# Design review: an antibody Fv against a bacterial pleckstrin homology domain

This site on a bacterial pleckstrin homology domain-containing protein mixes charged and nonpolar chemistry. A helical stretch presents two arginines along with a leucine and a histidine, nearby strands carry valines and a glutamate, and loops offer backbone groups for hydrogen bonding. A binder has to cover this surface while compensating the polar groups it removes from water.

Target sequence: MEAAQIAEWMFIEEVPIPEDVMALLVPGEQAVVAFKTFRDSAIFTTKRLIMRDAQGLRGKKVEVYSLPYSSINMWSTENAGTLDFNAEIELWTRAGKIKVKIGRGLDVRRIDSLIAHSVLGG

Starting Fv, VH and VL: VH: QVQLVQSGAEVKKPGASVKVSCKASGYHLFVYPMNWMRQAPGQGLEWMGWIDKLENETTYADKFQGRVTFTLDTSISTAYMELSRLRSDDTAVYYCARAFTSSRSAYLDYWGQGTLVTVSS VL: DVVMTQSPLSLPVTLGQPASISCRSSQSLLLSNGKNSLHWYLQKPGQSPQLLIYLASNRDSGVPDRFSGSGSGTDFTLKISRVEAEDVGVYYCMQSFTSLYTFGQGTKLEIK

Predicted structure:
């Protein structure tokens, strides 16, 4: 992925971890929490953020991106107040910037803590 | 589907300790705070505190400070509440409940079935 | 501690009639995002409590639309438009505005 490529995602609500994600995990990897997105879903595991994008090809394939937590160099959180969403988070990765909006039903502090634990705790 | 299943009823003597378990399924225990409440016979709900593993924080209501300990074992998806130096007025049904944290607030969206602890000589 | 005061504590209601329960807090529960950190629970006879209304006015999934919550700041109301037999139980309000959560005393709703 080129460094100038920017993706925008929105976490809408928490959902059950999709069953087909379990088959993608490596030994010692566990799924932690999943969110519905406009593109399909995002799944935090113990090793990576899995992003599923149903709009990748002419509607016939779901693209699955894996972002290892070790590839995140920096992240930022901007609170949006009480509007349509809680906040925006930017992940600065070796492959480019990823912007994530946090839906108004979700707690941005806890999402930020989840990212911090994923990146820094191991 | 989210479910909290608590350990069975216990009968204890004054001065003893009790440890109530709360096994979670349908979600990862690490992500949401676990709260503990109790309800003495014929009385209302009393909040005892919460443990939040994600934020590495534990809060006890002042009344229980020094007698209660909350722990989690995420490997078996189980929360524990231990209450020591029991006395007869600790007789109650003890509940665990998951807190959903949203919109800068928290509310108890799933509850265990309750555990009766009877303290009698 | 934030004190939560419910009124009435006992509420006999004729089947099919409306019911109203008041909850007052000793301080404002209004968050900076415009939501109120006030929640309602129902404990049916012999059961554990269950979430009914969150953030003052939002019904939990599966809660009938005859239940509604309203209010802001320090004064909150739970209304049942037409009481059914299955609504019998004890209703509790709870604040989570502070890190030390507190419940109201409970309101026992009975069919008279």
């Amino acid at each position: 992925m080129e460094a100038a490529q920017i993706a925008e995602w929105m976490f809408i609500e928490e959902v059950p971890i999709p069953e087909d994600v379990m088959a993608l995990l490596v030994p010692g990897e566990q799924a932690v929490v999943a969110f519905k997105t406009f593109r399909d879903s995002a799944i935090f595991t113990t090793k990576r953020l899995i992003m599923r994008d149903a709009q990748g090809l002419r509607g016939k394939k779901v693209e699955v991106y894996s972002l290892p937590y070790s590839s995140i160099n920096m992240w930022s959180t901007e609170n949006a107040g009480t509007l349509d969403f809680n906040a925006e988070i930017e992940l600065w990765t070796r492959a480019g910037k990823i912007k994530v909006k946090i839906g108004r039903g979700l707690d941005v502090r806890r999402i930020d803590s989840l990212i911090a634990h994923s990146v820094l705790g191991g | 589907q989210v479910q909290l299943v608590q350990s069975g009823a216990e009968v204890k003597k004054p001065g003893a300790s009790v440890k109530v378990s709360c096994k979670a399924s349908g979600y990862h225990l690490f992500v949401y705070p676990m709260n503990w409440m109790r309800q003495a016979p014929g009385q209302g709900l009393e909040w005892m505190g919460w443990i939040d593993k994600l934020e590495n924080e534990t809060t006890y209501a002042d009344k229980f400070q020094g007698r209660v300990t909350f722990t989690l074992d995420t490997s078996i998806s189980t929360a524990y509440m231990e209450l020591s130096r029991l006395r007869s007025d600790d007789t109650a049904v003890y509940y665990c409940a998951r807190a959903f944290t949203s919109s800068r607030s928290a509310y108890l969206d799933y509850w265990g079935q309750g555990t009766l602890v009877t303290v009698s000589s | 501690d934030v004190v939560m005061t419910q009124s009435p504590l006992s509420l006999p209601v004729t089947l099919g009639q409306p019911a109203s329960i008041s909850c007052r807090s000793s301080q404002s529960l209004l968050l900076s995002n415009g939501k109120n950190s006030l929640h309602w629970y129902l404990q049916k006879p012999g059961q554990s409590p269950q979430l009914l209304i969150y953030l003052a006015s939002n019904r939990d999934s599966g809660v009938p639309d005859r239940f509604s919550g309203s209010g802001s700041g320090t004064d909150f109301t739970l209304k049942i438009s037409r009481v059914e037999a299955e609504d019998v139980g004890v209703y509790y309000c709870m604040q989570s505005f502070t890190s030390l959560y507190t419940f109201g005393q409970g309101t026992k709703l009975e069919i008279k």

All structures and binding outcomes here are computational predictions, and none has been measured. Numbering is sequential along each chain and does not follow an antibody scheme. Each design is made from, and compared with, the baseline, meaning the best design up to that point.

The starting contacts come from VH and centre on target Arg110. It forms a salt bridge with VH Asp52 and hydrogen bonds with VH Thr101 and the backbone of VH Val31, while VH Pro33, Leu54 and Thr101 rest against it.

## VH Thr101 to Phe

Changing VH Thr101 to Phe weakens predicted binding. In the baseline, this CDR-H3 threonine both hydrogen-bonds to target Arg110 and lies against it. Phenylalanine has no hydroxyl and needs much more room, either of which could matter. The variant has no reliably modelled pose, so its contacts are unknown.

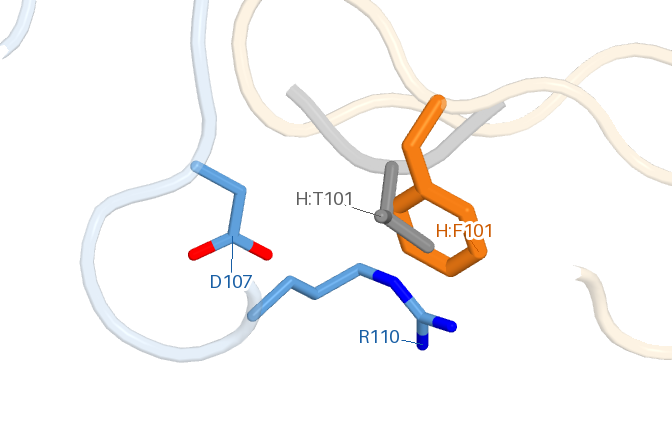
VH Thr101 to Phe beside target Asp107 and Arg110, with the old side chain in gray, the new one in orange and target residues in blue. The close-ups each come from a single predicted structure, whose polar contacts are dashed; the discussion ignores those that don't recur across predictions.

## VH Thr101 to Gln

The design with VH Thr101 to Gln scores below the baseline. Glutamine can still hydrogen-bond, but its polar group sits farther from the backbone and may miss the position that threonine takes beside target Arg110. The modelled complex is too uncertain to check this.

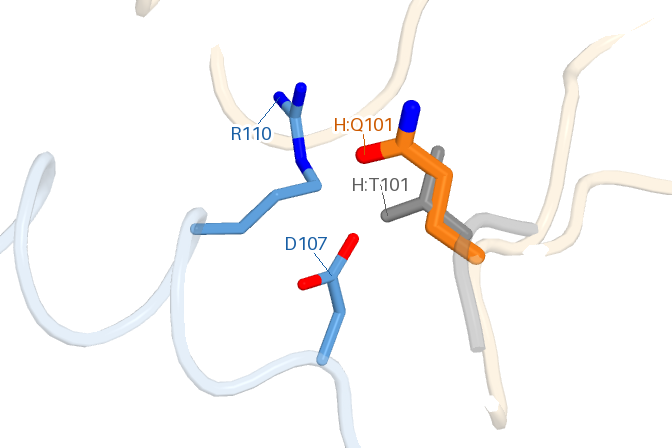
VH Thr101 to Gln, overlaid on the baseline pose, near target Asp107 and Arg110.

## VH Leu54 to Val and Ser102 to Thr

Together, VH Leu54 to Val and Ser102 to Thr come out behind in the prediction. The CDR-H2 leucine lies across target Arg110, Ser113 and His117, and the CDR-H3 serine hydrogen-bonds to the backbone of target Gly105. Valine may fall short of the helix, and threonine's extra methyl may crowd the loop. No dependable pose emerges, and neither substitution can be blamed alone.

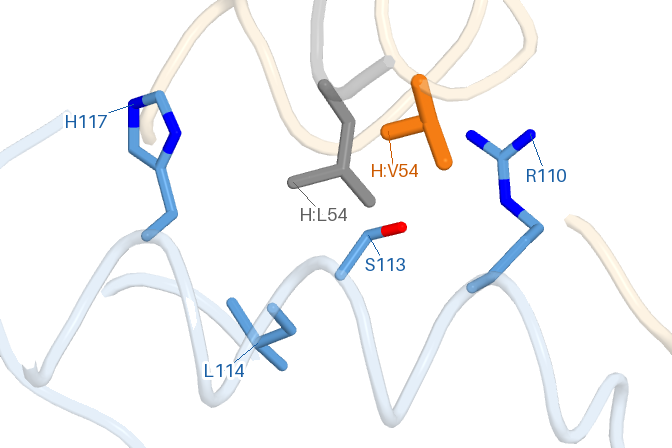
VH Leu54 to Val with target Arg110, Ser113, Leu114 and His117.

## VH Thr101 to Glu

With VH Thr101 to Glu, predicted binding is weaker. A carboxylate could in principle replace threonine's hydrogen bond to target Arg110 with a salt bridge, but the prediction settles on no trustworthy arrangement. That arginine already pairs with VH Asp52, and target Asp107 is nearby, so another acid may be unwelcome.

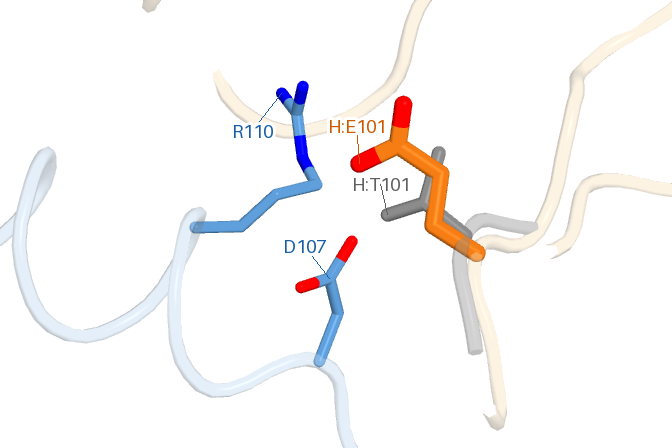
VH Thr101 to Glu, overlaid on the baseline pose, near target Asp107 and Arg110.

## VH Thr101 to Asn

VH Thr101 to Asn scores below the baseline. Asparagine is polar and close to threonine in size, yet it too leaves the pose unresolved. With aromatic, acidic and amide replacements all behind, a reasonable inference is that threonine's compact, branched shape and hydroxyl suit the space beside target Arg110.

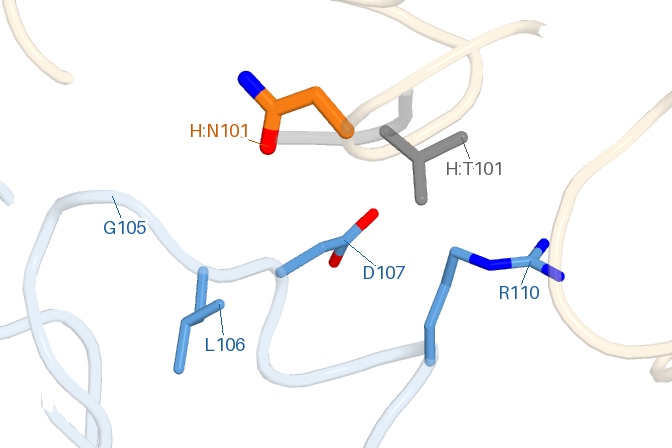
VH Thr101 to Asn, overlaid on the baseline pose, with target Gly105, Leu106, Asp107 and Arg110.

## VH Val31 to Asp

The substitution VH Val31 to Asp comes out behind in the prediction. This CDR-H1 residue bonds to target Arg110 through its backbone, which aspartate could also do, so the old contact does not explain the result, and the new contacts are uncertain. Placing a charge near nonpolar target Val32 and Val33 may be costly.

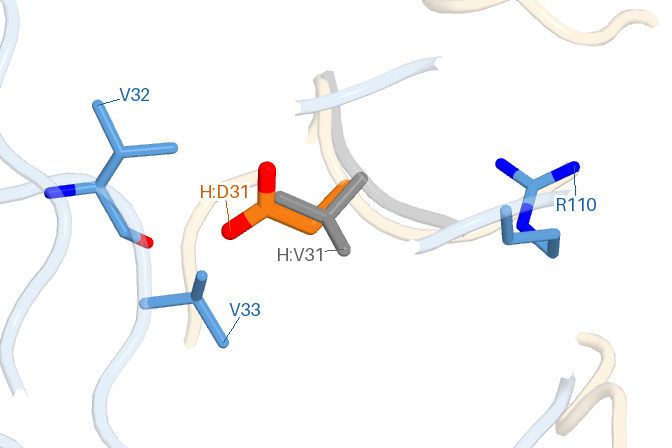
VH Val31 to Asp, overlaid on the baseline pose, near target Val32, Val33 and Arg110.

## VH Tyr32 to Trp and Pro33 to Arg

Pairing VH Tyr32 to Trp with Pro33 to Arg gives weaker predicted binding, so the starting design remains the baseline. The tyrosine touches and hydrogen-bonds to target Glu14, while the proline sits against target Arg110. Tryptophan lacks the hydroxyl, and arginine would bring positive charge toward target Arg109 and Arg110 while loosening the loop. With two changes and no reliable pose, both explanations are tentative.

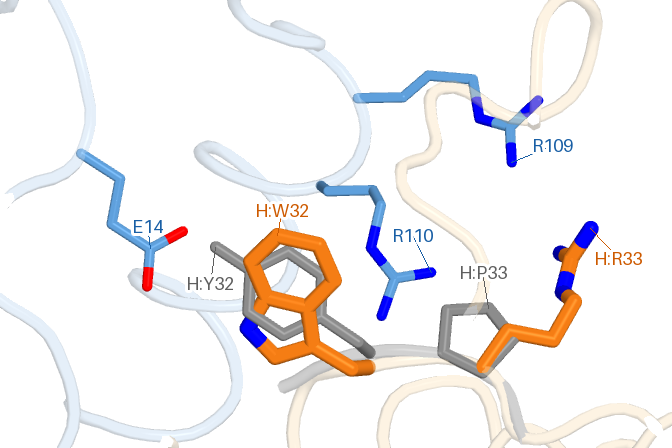
VH Tyr32 to Trp and Pro33 to Arg, overlaid on the baseline pose, with target Glu14, Arg109 and Arg110.

## VH Glu55 to Met

With VH Glu55 to Met, predicted binding is stronger, and this design becomes the baseline. The CDR-H2 glutamate's hydrogen bond to target Ser113 gives way to methionine packing against target Arg109 and Arg110. Arginine has a hydrocarbon stem beneath its charged tip, and a flexible nonpolar side chain plausibly gains by covering it. Elsewhere, VH Ser103 gains a backbone-to-backbone hydrogen bond with target Gly105, and VH Pro33 loses contact with target Arg110.

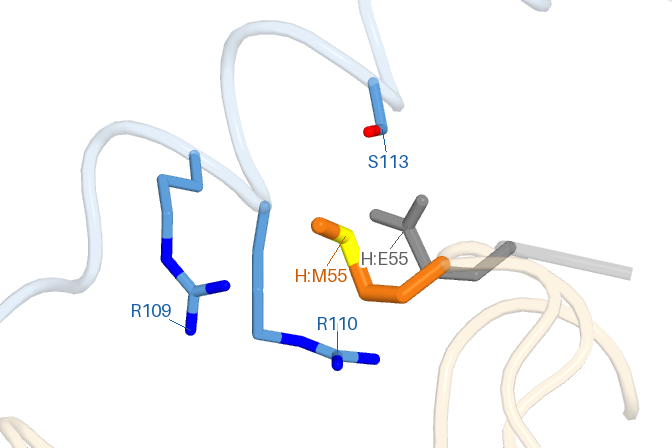
VH Glu55 to Met beside target Arg109, Arg110 and Ser113.

## VH Phe30 to Val and Tyr32 to Gln

The design combining VH Phe30 to Val and Tyr32 to Gln scores below the baseline. The phenylalanine has no consistent target contact in this baseline, and valine only grazes target His117. Glutamine keeps a hydrogen bond to target Glu14 but loses the packing that tyrosine supplies. VH His28 also loses its hydrogen bond and packing with target Gln30. Removing both rings may unsettle CDR-H1, though their separate effects are unknown.

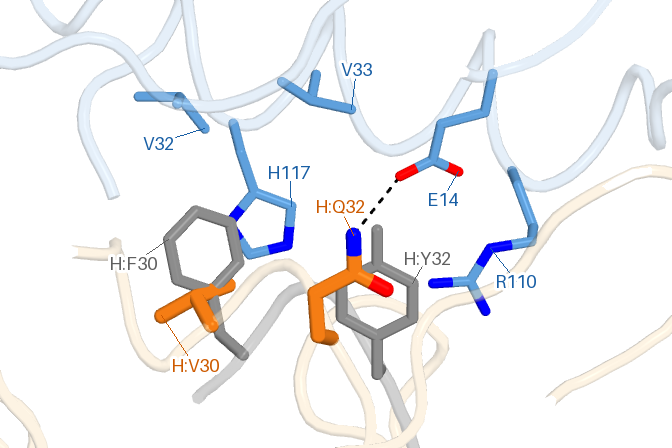
VH Phe30 to Val and Tyr32 to Gln with target Glu14, Val32, Val33, Arg110 and His117.

## VH His28 to Phe

VH His28 to Phe comes out far ahead in the prediction and joins VH Met55 in the baseline. The CDR-H1 histidine lies against target Gln30 and Val32, with hydrogen bonds to Gln30 and the backbone of target Ala31. Phenylalanine gives up those bonds, keeps the packing and extends it to target Thr46. Nonpolar coverage appears to be worth more here than hydrogen bonds that must compete with water.

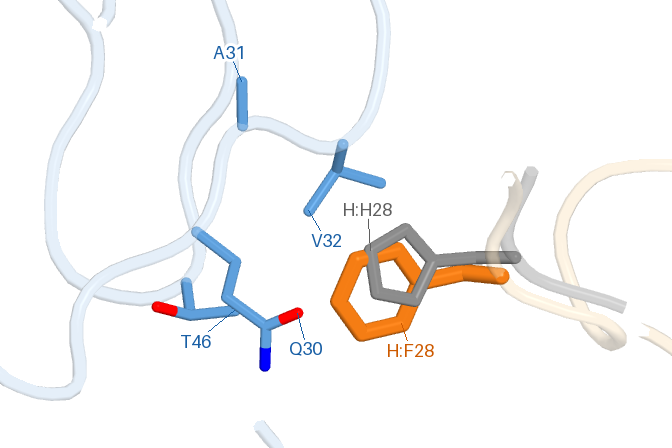
VH His28 to Phe beside target Gln30, Ala31, Val32 and Thr46.

## VH Phe28 to His and Val31 to Tyr

Combining VH Phe28 to His with Val31 to Tyr strengthens predicted binding, and both are carried forward. The restored histidine still touches target Gln30 and Val32 but does not reach Thr46. Tyrosine keeps the backbone hydrogen bond to target Arg110, nestles against target Val32, Val33, Leu114 and His117, and hydrogen-bonds to that histidine.

The surrounding contacts shift as well. VH Tyr32 leaves target Glu14 to bond with the backbone of target Val32, VH Leu54 reaches target Leu114, and VH Phe100 meets target Val15. The salt bridge from VH Asp52 to target Arg110 is lost.

This design differs from the earlier Glu55 to Met design only by VH Tyr31, so the gain over that design belongs to the tyrosine, probably because it spans strand and helix.

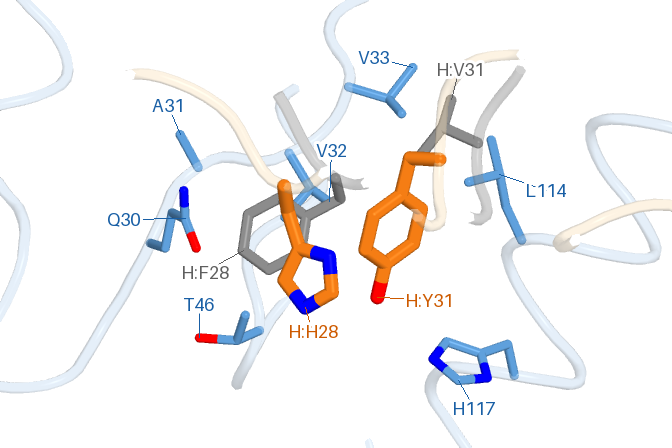
VH Phe28 to His and Val31 to Tyr with target Gln30, Ala31, Val32, Val33, Thr46, Leu114 and His117.

## VH Tyr32 to Asp

After VH Tyr32 to Asp, predicted binding is much weaker. The hydrogen bond to the backbone of target Val32 disappears, and the new carboxylate sits close to target Glu14. Repulsion between the acids probably compounds the lost bond.

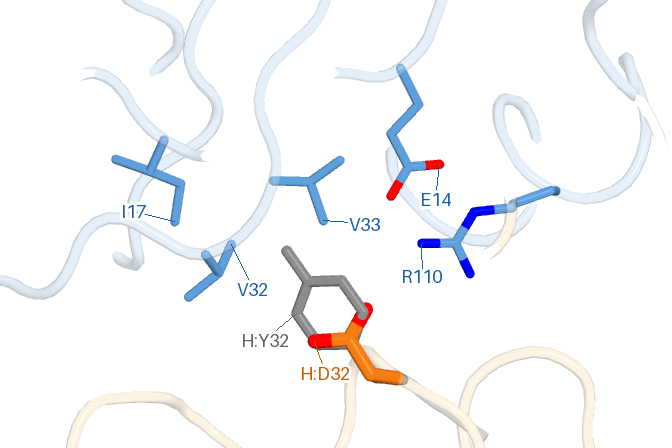
VH Tyr32 to Asp among target Glu14, Ile17, Val32, Val33 and Arg110.

## VH Ser102 to Lys

VH Ser102 to Lys scores about level with the baseline and is not kept. Serine's hydrogen bond, which in this baseline goes to the backbone of target Glu14, is exchanged for a salt bridge with target Glu13. The ion pair may only just repay the lost bond and the cost of restraining a long side chain.

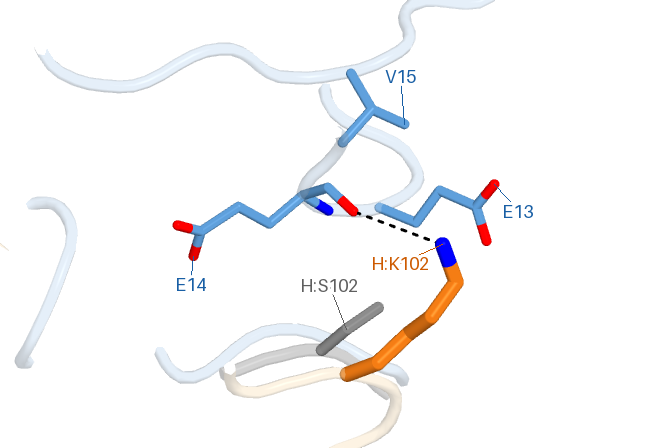
VH Ser102 to Lys near target Glu13, Glu14 and Val15.

## VH His28 to Tyr and Tyr31 to Val

Together, VH His28 to Tyr and Tyr31 to Val come out far behind in the prediction. The new tyrosine adds contact with target Thr46, but valine retains only the backbone bond to target Arg110. VH Tyr32 returns from target Val32 to Glu14 and the VH Asp52 salt bridge re-forms, while VH Leu54 and Phe100 lose target Leu114 and Val15, respectively. Losing the ring at VH position 31 is the likely main cost, although VH Tyr28 is not tested alone.

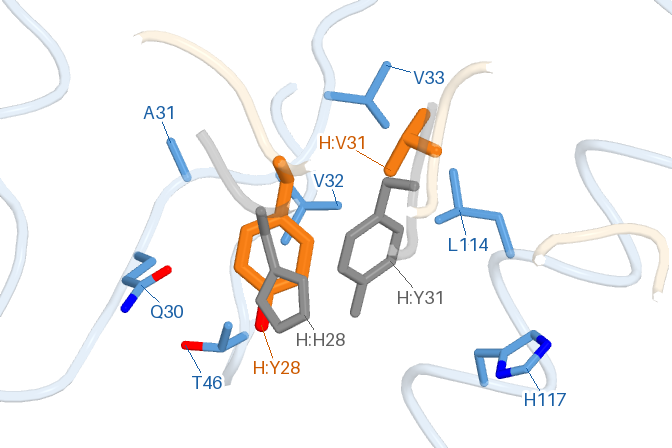
VH His28 to Tyr and Tyr31 to Val with target Gln30, Ala31, Val32, Val33, Thr46, Leu114 and His117.

## The resulting design: VH Val31 to Tyr and Glu55 to Met

The best design of the series carries VH Tyr31 and Met55, with VL unchanged. Its predicted binding is far stronger than that of the start, and its interface is modelled with moderate confidence.

Final Fv: VH: QVQLVQSGAEVKKPGASVKVSCKASGYHLFYYPMNWMRQAPGQGLEWMGWIDKLMNETTYADKFQGRVTFTLDTSISTAYMELSRLRSDDTAVYYCARAFTSSRSAYLDYWGQGTLVTVSS VL: DVVMTQSPLSLPVTLGQPASISCRSSQSLLLSNGKNSLHWYLQKPGQSPQLLIYLASNRDSGVPDRFSGSGSGTDFTLKISRVEAEDVGVYYCMQSFTSLYTFGQGTKLEIK

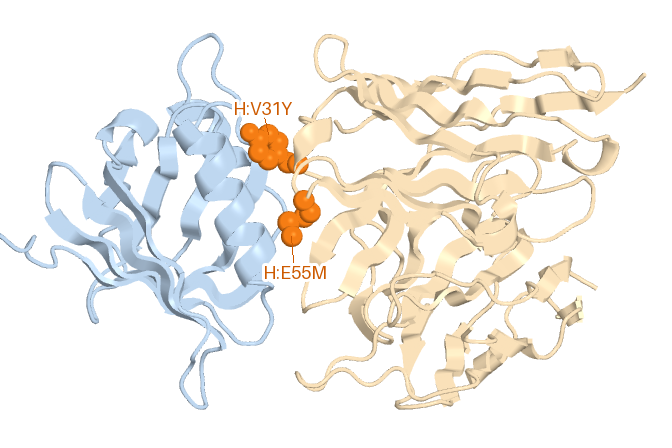
The whole complex, with the target in pale blue, the binder in pale orange and the substituted VH Tyr31 and Met55 side chains as orange spheres.

## What this target wants from a binder

The predictions favor nonpolar coverage supported by backbone hydrogen bonds. In CDR-H1, that means tyrosine at VH 31, reaching from target Val32 and Val33 to Leu114 and His117, with tyrosine retained at VH 32. At VH 28, phenylalanine scores far above histidine alongside VH Val31, but its combination with VH Tyr31 is untested.

Along the target helix, the favored side chains are leucine at VH 54 and methionine at VH 55, while VH Glu57 pairs with target Arg109. In CDR-H3, threonine at VH 101 scores above every alternative tried in the starting background. VH Phe100 covers target Glu14, Val15 and Pro16, VH Ser102 bonds to the backbone of target Glu14, and VH Ser103 and Arg104 engage the backbone of the target loop around Gly105.

The predictions argue against acids at VH 31, 32 and 101 and, less directly, against shrinking the aromatic or aliphatic contact residues. Salt bridges alone are a poor guide here: adding one at VH 102 leaves predicted binding about the same, and the best design does without the one at VH Asp52.